# Mutating a minibinder against deoxyribose-phosphate aldolase

Our target was deoxyribose-phosphate aldolase from Streptococcus agalactiae serotype V.

Target sequence: MEVKDILKTVDHTLLATTATWPEIQTILDDAMAYETASACIPASYVKKAAEYVSGKLAICTVIGFPNGYSTTAAKVFECQDAIKNGADEIDMVINLTDVKNGDFDTVEEEIRQIKAACQDHILKVIVETCQLTKEELIELCGVVTRSGADFIKTSTGFSTAGATFEDVEVMAKYVGEGVKIKAAGGISSLEDAEKFIALGASRLGTSRIIKIVKNQKVEEGTY

Starting binder sequence: GKTAADVDAAVQELRRVAGDDFDDDWIQNALQNAMLTAANFDQLYEKIQQIVAYTEQRLRDRQ

In silico complex, binder last:
Amino acid sequence: MEVKDILKTVDHTLLATTATWPEIQTILDDAMAYETASACIPASYVKKAAEYVSGKLAICTVIGFPNGYSTTAAKVFECQDAIKNGADEIDMVINLTDVKNGDFDTVEEEIRQIKAACQDHILKVIVETCQLTKEELIELCGVVTRSGADFIKTSTGFSTAGATFEDVEVMAKYVGEGVKIKAAGGISSLEDAEKFIALGASRLGTSRIIKIVKNQKVEEGTY
Amino acid sequence: GKTAADVDAAVQELRRVAGDDFDDDWIQNALQNAMLTAANFDQLYEKIQQIVAYTEQRLRDRQ
């Protein structure tokens, strides 16, 4: 598969807690130049970023991120505020305490409320796969499907592991129709990116793919 | 229990395993979050060892 096809699946990401505006600008400029699916940035930058890109790039942000255990009301407010400020896509984190308590109906209801707040905007649901058993991941595939969310997403990128090929295989097997898959965290080569896509990922959350493409162009002297 | 020296050794193992990828945003974000959220050196050591294991798996899969 061609590099441009990989880039079209990328949510080009900077979520470091110390990210400066010049660093965010570089993310936005590179996402536009390499035609990625979106740029994923902290909520506090959404308004400025949306004005800066002037409709040329989809803006994604995160809510309840990275720990997931803020209240549903707080996550709904974050979603509404981000959309008001110009976000096109929202990545939410589930409350893993509900999962570990076996309260899957609570997880489902939270996602429904947040999807209602998103209206027609894309909602991606981070389940943090490295903290889950396989049984819990399978159950959450059903939860996300019934909730009406647009994507199931593997990882925040802030936990102890990112996406694995097994995670995406399980997700592809168990999500219902209408739910797409985002792999995120630790996607650090074109070969891995291509394999995640082949296994069923429609989006890749990564900061690394553009960096790799830039280095290949420099090393090859093909400008 | 684990000590600060044990944690330092685990970070050096991560640096050795990751090589040039050690400065990758996801490794640095994962490591920073482990440092912020671990309650004690035992828990921090375990989180770093999990990051090492994942990093090793990604490098083995990179072919």

Every structure and binding effect here was computed, and none was measured.

## Tyr54Met

Let's begin on the binder's third helix, where the first candidate replaced Tyr54 with methionine. The tyrosine lay against target Ala161, Gly162 and Ala163, and hydrogen-bonded to the target backbone at Ala163 and Gly185.

Predicted binding was greatly reduced, so the starting design remained our baseline, the best so far. The model could not place this candidate reliably. Methionine has neither a ring nor a hydroxyl, and probably could not hold those loops as tyrosine had.

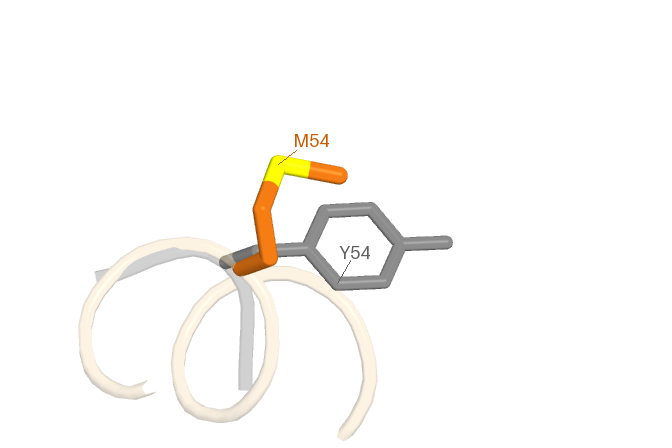
Tyr54Met, with the old binder overlaid on the new pose, the old side chain gray and the new one orange; target residues, blue in other close-ups, are too distant to be drawn. Only one of the repeated predictions is pictured each time, with dashes for its possible hydrogen bonds; some don't hold up in repeat predictions, and the text doesn't count them.

## Asp61Tyr

Further along that helix, binder Asp61 rested against target Phe165. This candidate made it a tyrosine.

It came out far behind in the prediction, with no trustworthy pose, and was dropped. You might have expected the two rings to pair up, but perhaps there was too little room.

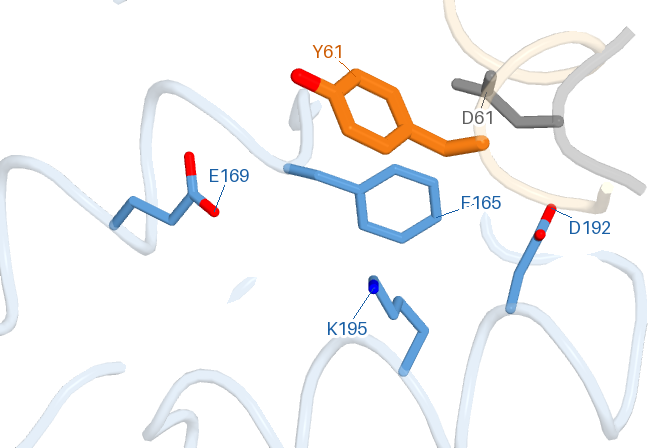
Asp61Tyr, with target Phe165, Glu169, Asp192 and Lys195.

## Asp24Trp, Gln32Leu and Asp61Ile

Next came three mutations together: Asp24Trp, Gln32Leu and Asp61Ile. Asp24, in a binder loop, formed a salt bridge with target Arg208. Gln32, on the second helix, grazed target Thr17, and Asp61 touched target Phe165.

The modelled interaction got much weaker, and the baseline stayed. No dependable pose emerged. Removing a charge partner for Arg208 was one plausible cause, but we could not separate the three effects.

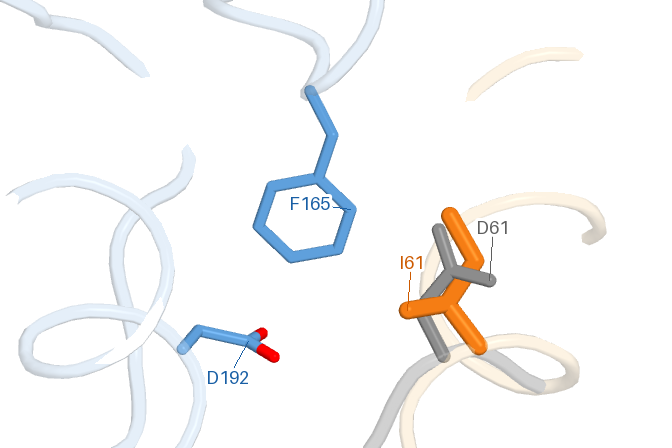
Asp61Ile, with target Phe165 and Asp192.

## Ala30Ser

Now consider binder Ala30, on the second helix, which only brushed target Gly157, Phe158 and Ser159. Here it became serine.

Predicted binding was improved, and this candidate became the baseline. The serine hydrogen-bonded to the backbone of Gly157 and Ser159. Loops often leave backbone groups exposed, and the added hydroxyl probably turned a near miss into a useful contact.

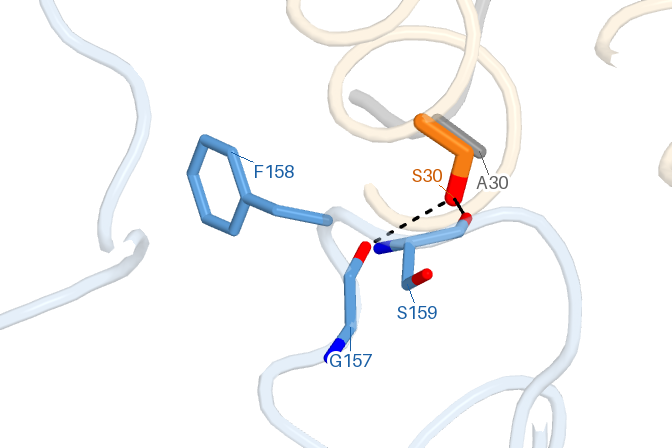
Ala30Ser, with target Gly157, Phe158 and Ser159.

## Asp61Gln

Back on the third helix, glutamine replaced binder Asp61, which in this baseline made only glancing contact with target Phe165 and Asp192.

Predicted binding was essentially unchanged, and the mutation was not kept. Glutamine skimmed the same two residues. Elsewhere, binder Asp24 gained a salt bridge to target Lys211 and binder Arg62 settled against target Ser188, while binder Trp26 lost contact with target Ala161. The negative charge at position 61 therefore seemed dispensable.

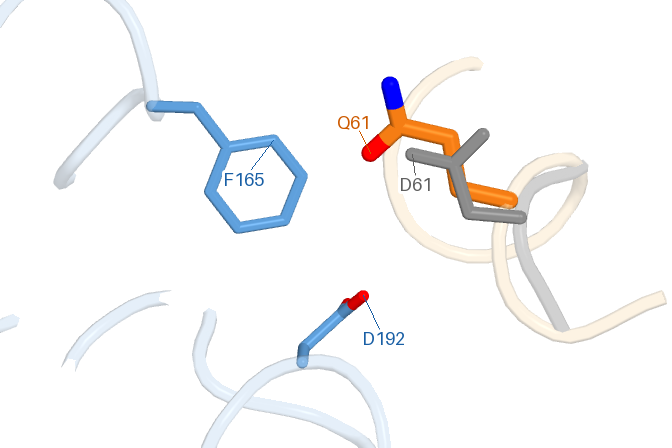
Asp61Gln, with target Phe165 and Asp192.

## Ser30Met

This candidate put methionine in place of binder Ser30, the hydrogen-bond partner of target Gly157 and Ser159.

It came out about level in the prediction, so serine stayed. Methionine lay along target Ser159, Thr160 and Ala161. Gains elsewhere included a hydrogen bond from binder Tyr54 to the backbone of target Gly162, and losses included the salt bridge between binder Arg58 and target Asp192. The changes may simply have balanced, with packing standing in for serine's hydrogen bonds.

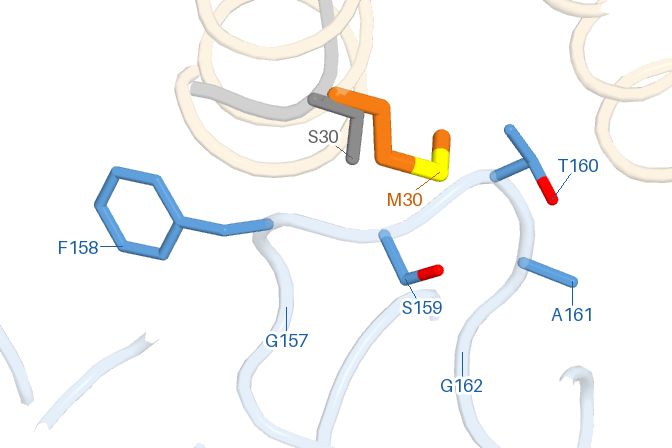
Ser30Met, with the target stretch from Gly157 to Gly162.

## Asn29Ser

One position earlier, binder Asn29 leaned on target Phe158. The mutation shortened it to serine.

By the model, this candidate was less likely to bind, and it was set aside. Serine still touched Phe158, and new contacts included a hydrogen bond from binder Gln63 to target Glu191, although binder Trp26 lost target Ala161. The contacts did not clearly explain the decline.

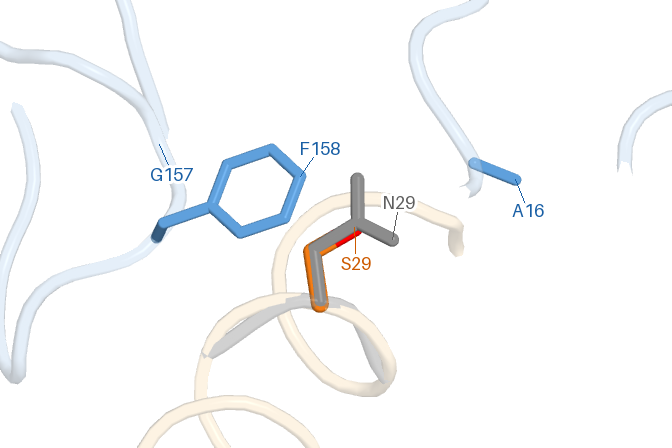
Asn29Ser, with target Ala16, Gly157 and Phe158.

## Asn29Ile

What about isoleucine in place of that same Asn29, against target Phe158?

The modelled interaction got weaker, the pose was uncertain, and asparagine stayed. A hydrophobic group can suit an aromatic neighbour, but isoleucine branches close to the backbone. Together with the serine result, this suggested that asparagine's particular shape and polar amide fitted here.

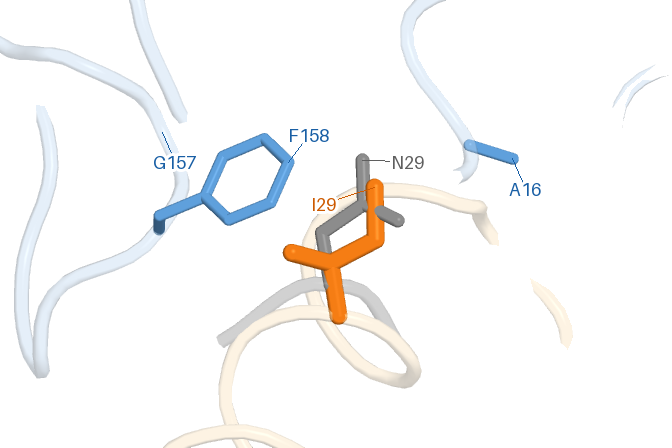
Asn29Ile, with target Ala16, Gly157 and Phe158.

## Trp26Phe

Also on the second helix, binder Trp26 sat against target Ala161, Gly185 and Gly186. This candidate exchanged it for phenylalanine.

The mutation was expected to enhance affinity, and it joined Ala30Ser in the baseline. Phenylalanine kept those contacts and added target Gly157 and Gly162. Glycines let a ring approach the backbone closely, and the smaller ring probably nestled between these loops more easily.

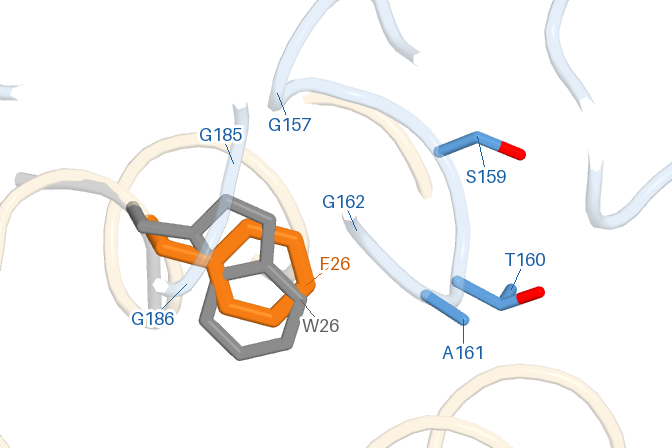
Trp26Phe, with target residues including Gly157, Ala161, Gly162, Gly185 and Gly186.

## Asp25Tyr, Asp61Ser and Arg62Thr

The next candidate combined Asp25Tyr on the second helix with Asp61Ser and Arg62Thr on the third. Binder Asp25 hydrogen-bonded to target Ser207, and Asp61 touched target Phe165. Binder Arg62 hydrogen-bonded to target Ser188 and lay against Ser189.

Predicted binding fell sharply, and none of these was carried forward. The model found no convincing arrangement for the pair. Replacing two hydrogen-bonding residues may have been costly, though no single mutation could be blamed.

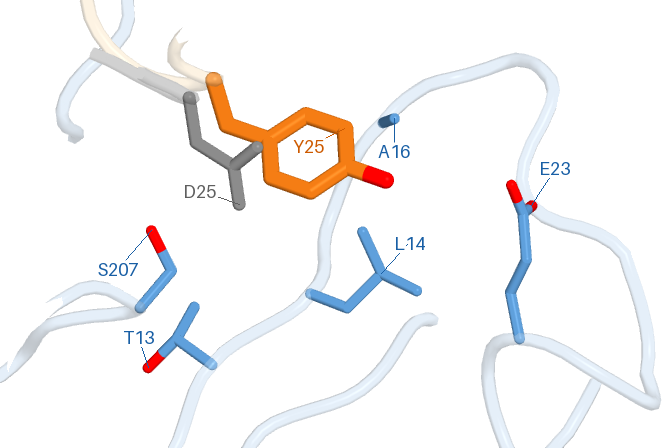
Asp25Tyr, with target Thr13, Leu14, Ala16, Glu23 and Ser207.

## Lys47Leu

On the third helix, binder Lys47 pressed against target Thr160. Here it became leucine.

This candidate came out behind in the prediction, leaving the baseline as it was. Leucine still met Thr160, and binder Arg62 gained packing against target Ser188, but binder Tyr54 lost its packing against target Ala163. That disturbance may have contributed.

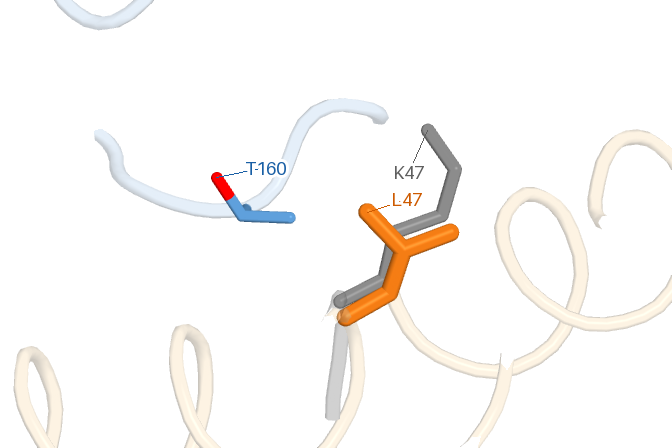
Lys47Leu, with target Thr160.

## Ile27His, Glu46Asp and Lys47Leu

Then came Ile27His on the second helix, with Glu46Asp and Lys47Leu on the third. Neither Ile27 nor Glu46 had any lasting contact with the target, while Lys47 touched target Thr160.

Predicted binding was slightly improved, and all three entered the baseline. His27 and Asp46 likewise made no consistent target contact, and Leu47 stayed against Thr160. Binder Arg62 gained a salt bridge to target Asp192, while binder Phe26 lost target Gly162.

Remember that Lys47Leu alone had reduced predicted binding. One or both companions apparently offset that, perhaps by adjusting how the helices sat together.

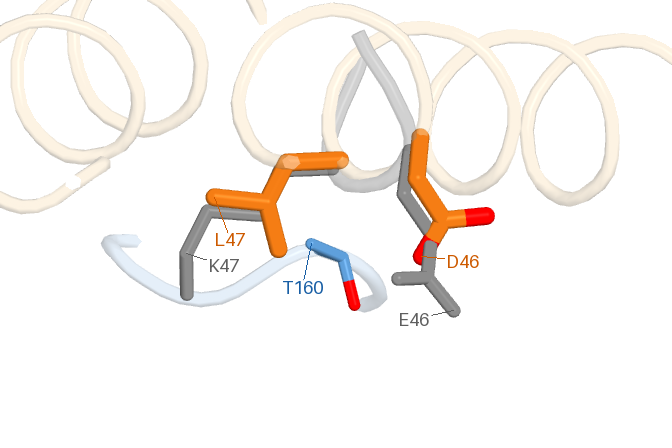
Lys47Leu and Glu46Asp, with target Thr160.

## Tyr54Glu

Here glutamate replaced binder Tyr54. By now the tyrosine covered target Ala161 through Thr164, and it still hydrogen-bonded to the target backbone at Ala163 and Gly185.

By the model, binding became far less likely, so tyrosine stayed. Glutamate retained only the Ala161 contact. Some contacts appeared elsewhere, but target Thr160 lost its packing with binder Leu47 and its hydrogen bond with binder Gln50. As with methionine, a flexible chain seemed a poor substitute for a broad ring tipped with a hydroxyl.

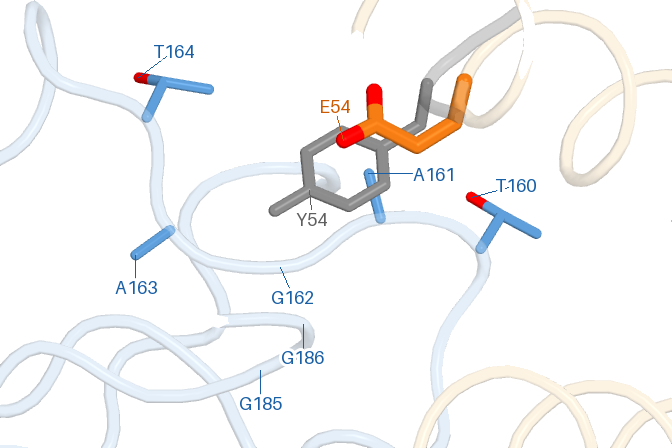
Tyr54Glu, with target Thr160 through Thr164, Gly185 and Gly186.

## Asn29Ser on the updated baseline

Binder Asn29 still rested on target Phe158, and this candidate tried serine there in the updated background.

Once again the mutation was expected to reduce affinity, and it was not kept. Serine maintained the Phe158 contact, while binder Arg62 lost its salt bridge to target Asp192. A similar outcome in two backgrounds suggested that asparagine itself mattered.

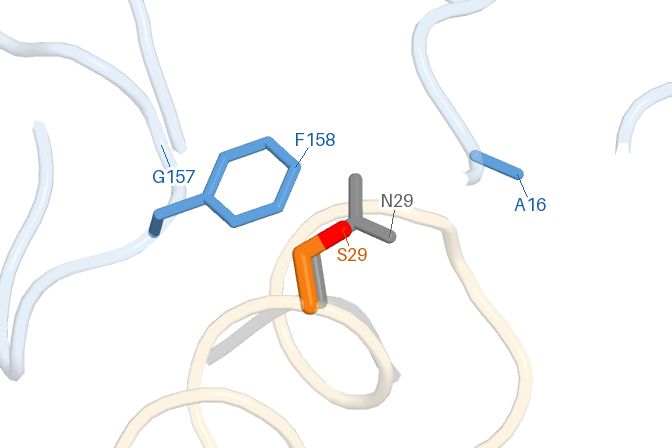
Asn29Ser, with target Ala16, Gly157 and Phe158.

## Ala30Ser, Trp26Phe, Ile27His, Glu46Asp and Lys47Leu together

The best design overall carried these five mutations. It came out far ahead of the start in the prediction, with moderate confidence in its modelled interface.

Final binder sequence: GKTAADVDAAVQELRRVAGDDFDDDFHQNSLQNAMLTAANFDQLYDLIQQIVAYTEQRLRDRQ

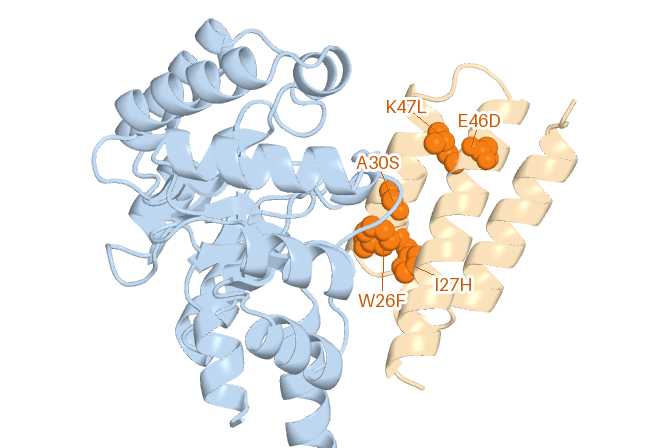
The whole final complex, with the target pale blue, the binder pale orange and the side chains that differ from the start as orange spheres.

So what did this target want from a binder? The predictions favored a close fit to its glycine-containing loops, around Gly157 to Thr164 and Gly185 to Gly186. On the binder, that meant tyrosine at 54 for packing and backbone hydrogen bonds, phenylalanine over tryptophan at 26, and asparagine at 29 against target Phe158. At 30, serine was favored over alanine and methionine did about as well, although serine's hydrogen bonds were not among the final design's main contacts.

Around that centre, binder Leu47, Gln50 and Ile51 met target Thr160, with leucine favored only alongside its companion mutations. Polar side chains completed the interface: binder Asp21 and Asp24 paired with target Arg208, binder Arg58 and Arg62 with target Asp192, binder Asp25 with target Ser207, and binder Asn33 with the backbone of target Phe158. None of these polar pairings was tested alone.

The predictions argued against methionine or glutamate at 54, serine or isoleucine at 29, and tyrosine at 61, where glutamine was tolerated. They also disfavored the combinations that replaced Asp24, or Asp25 and Arg62, suggesting that those charged side chains were worth preserving.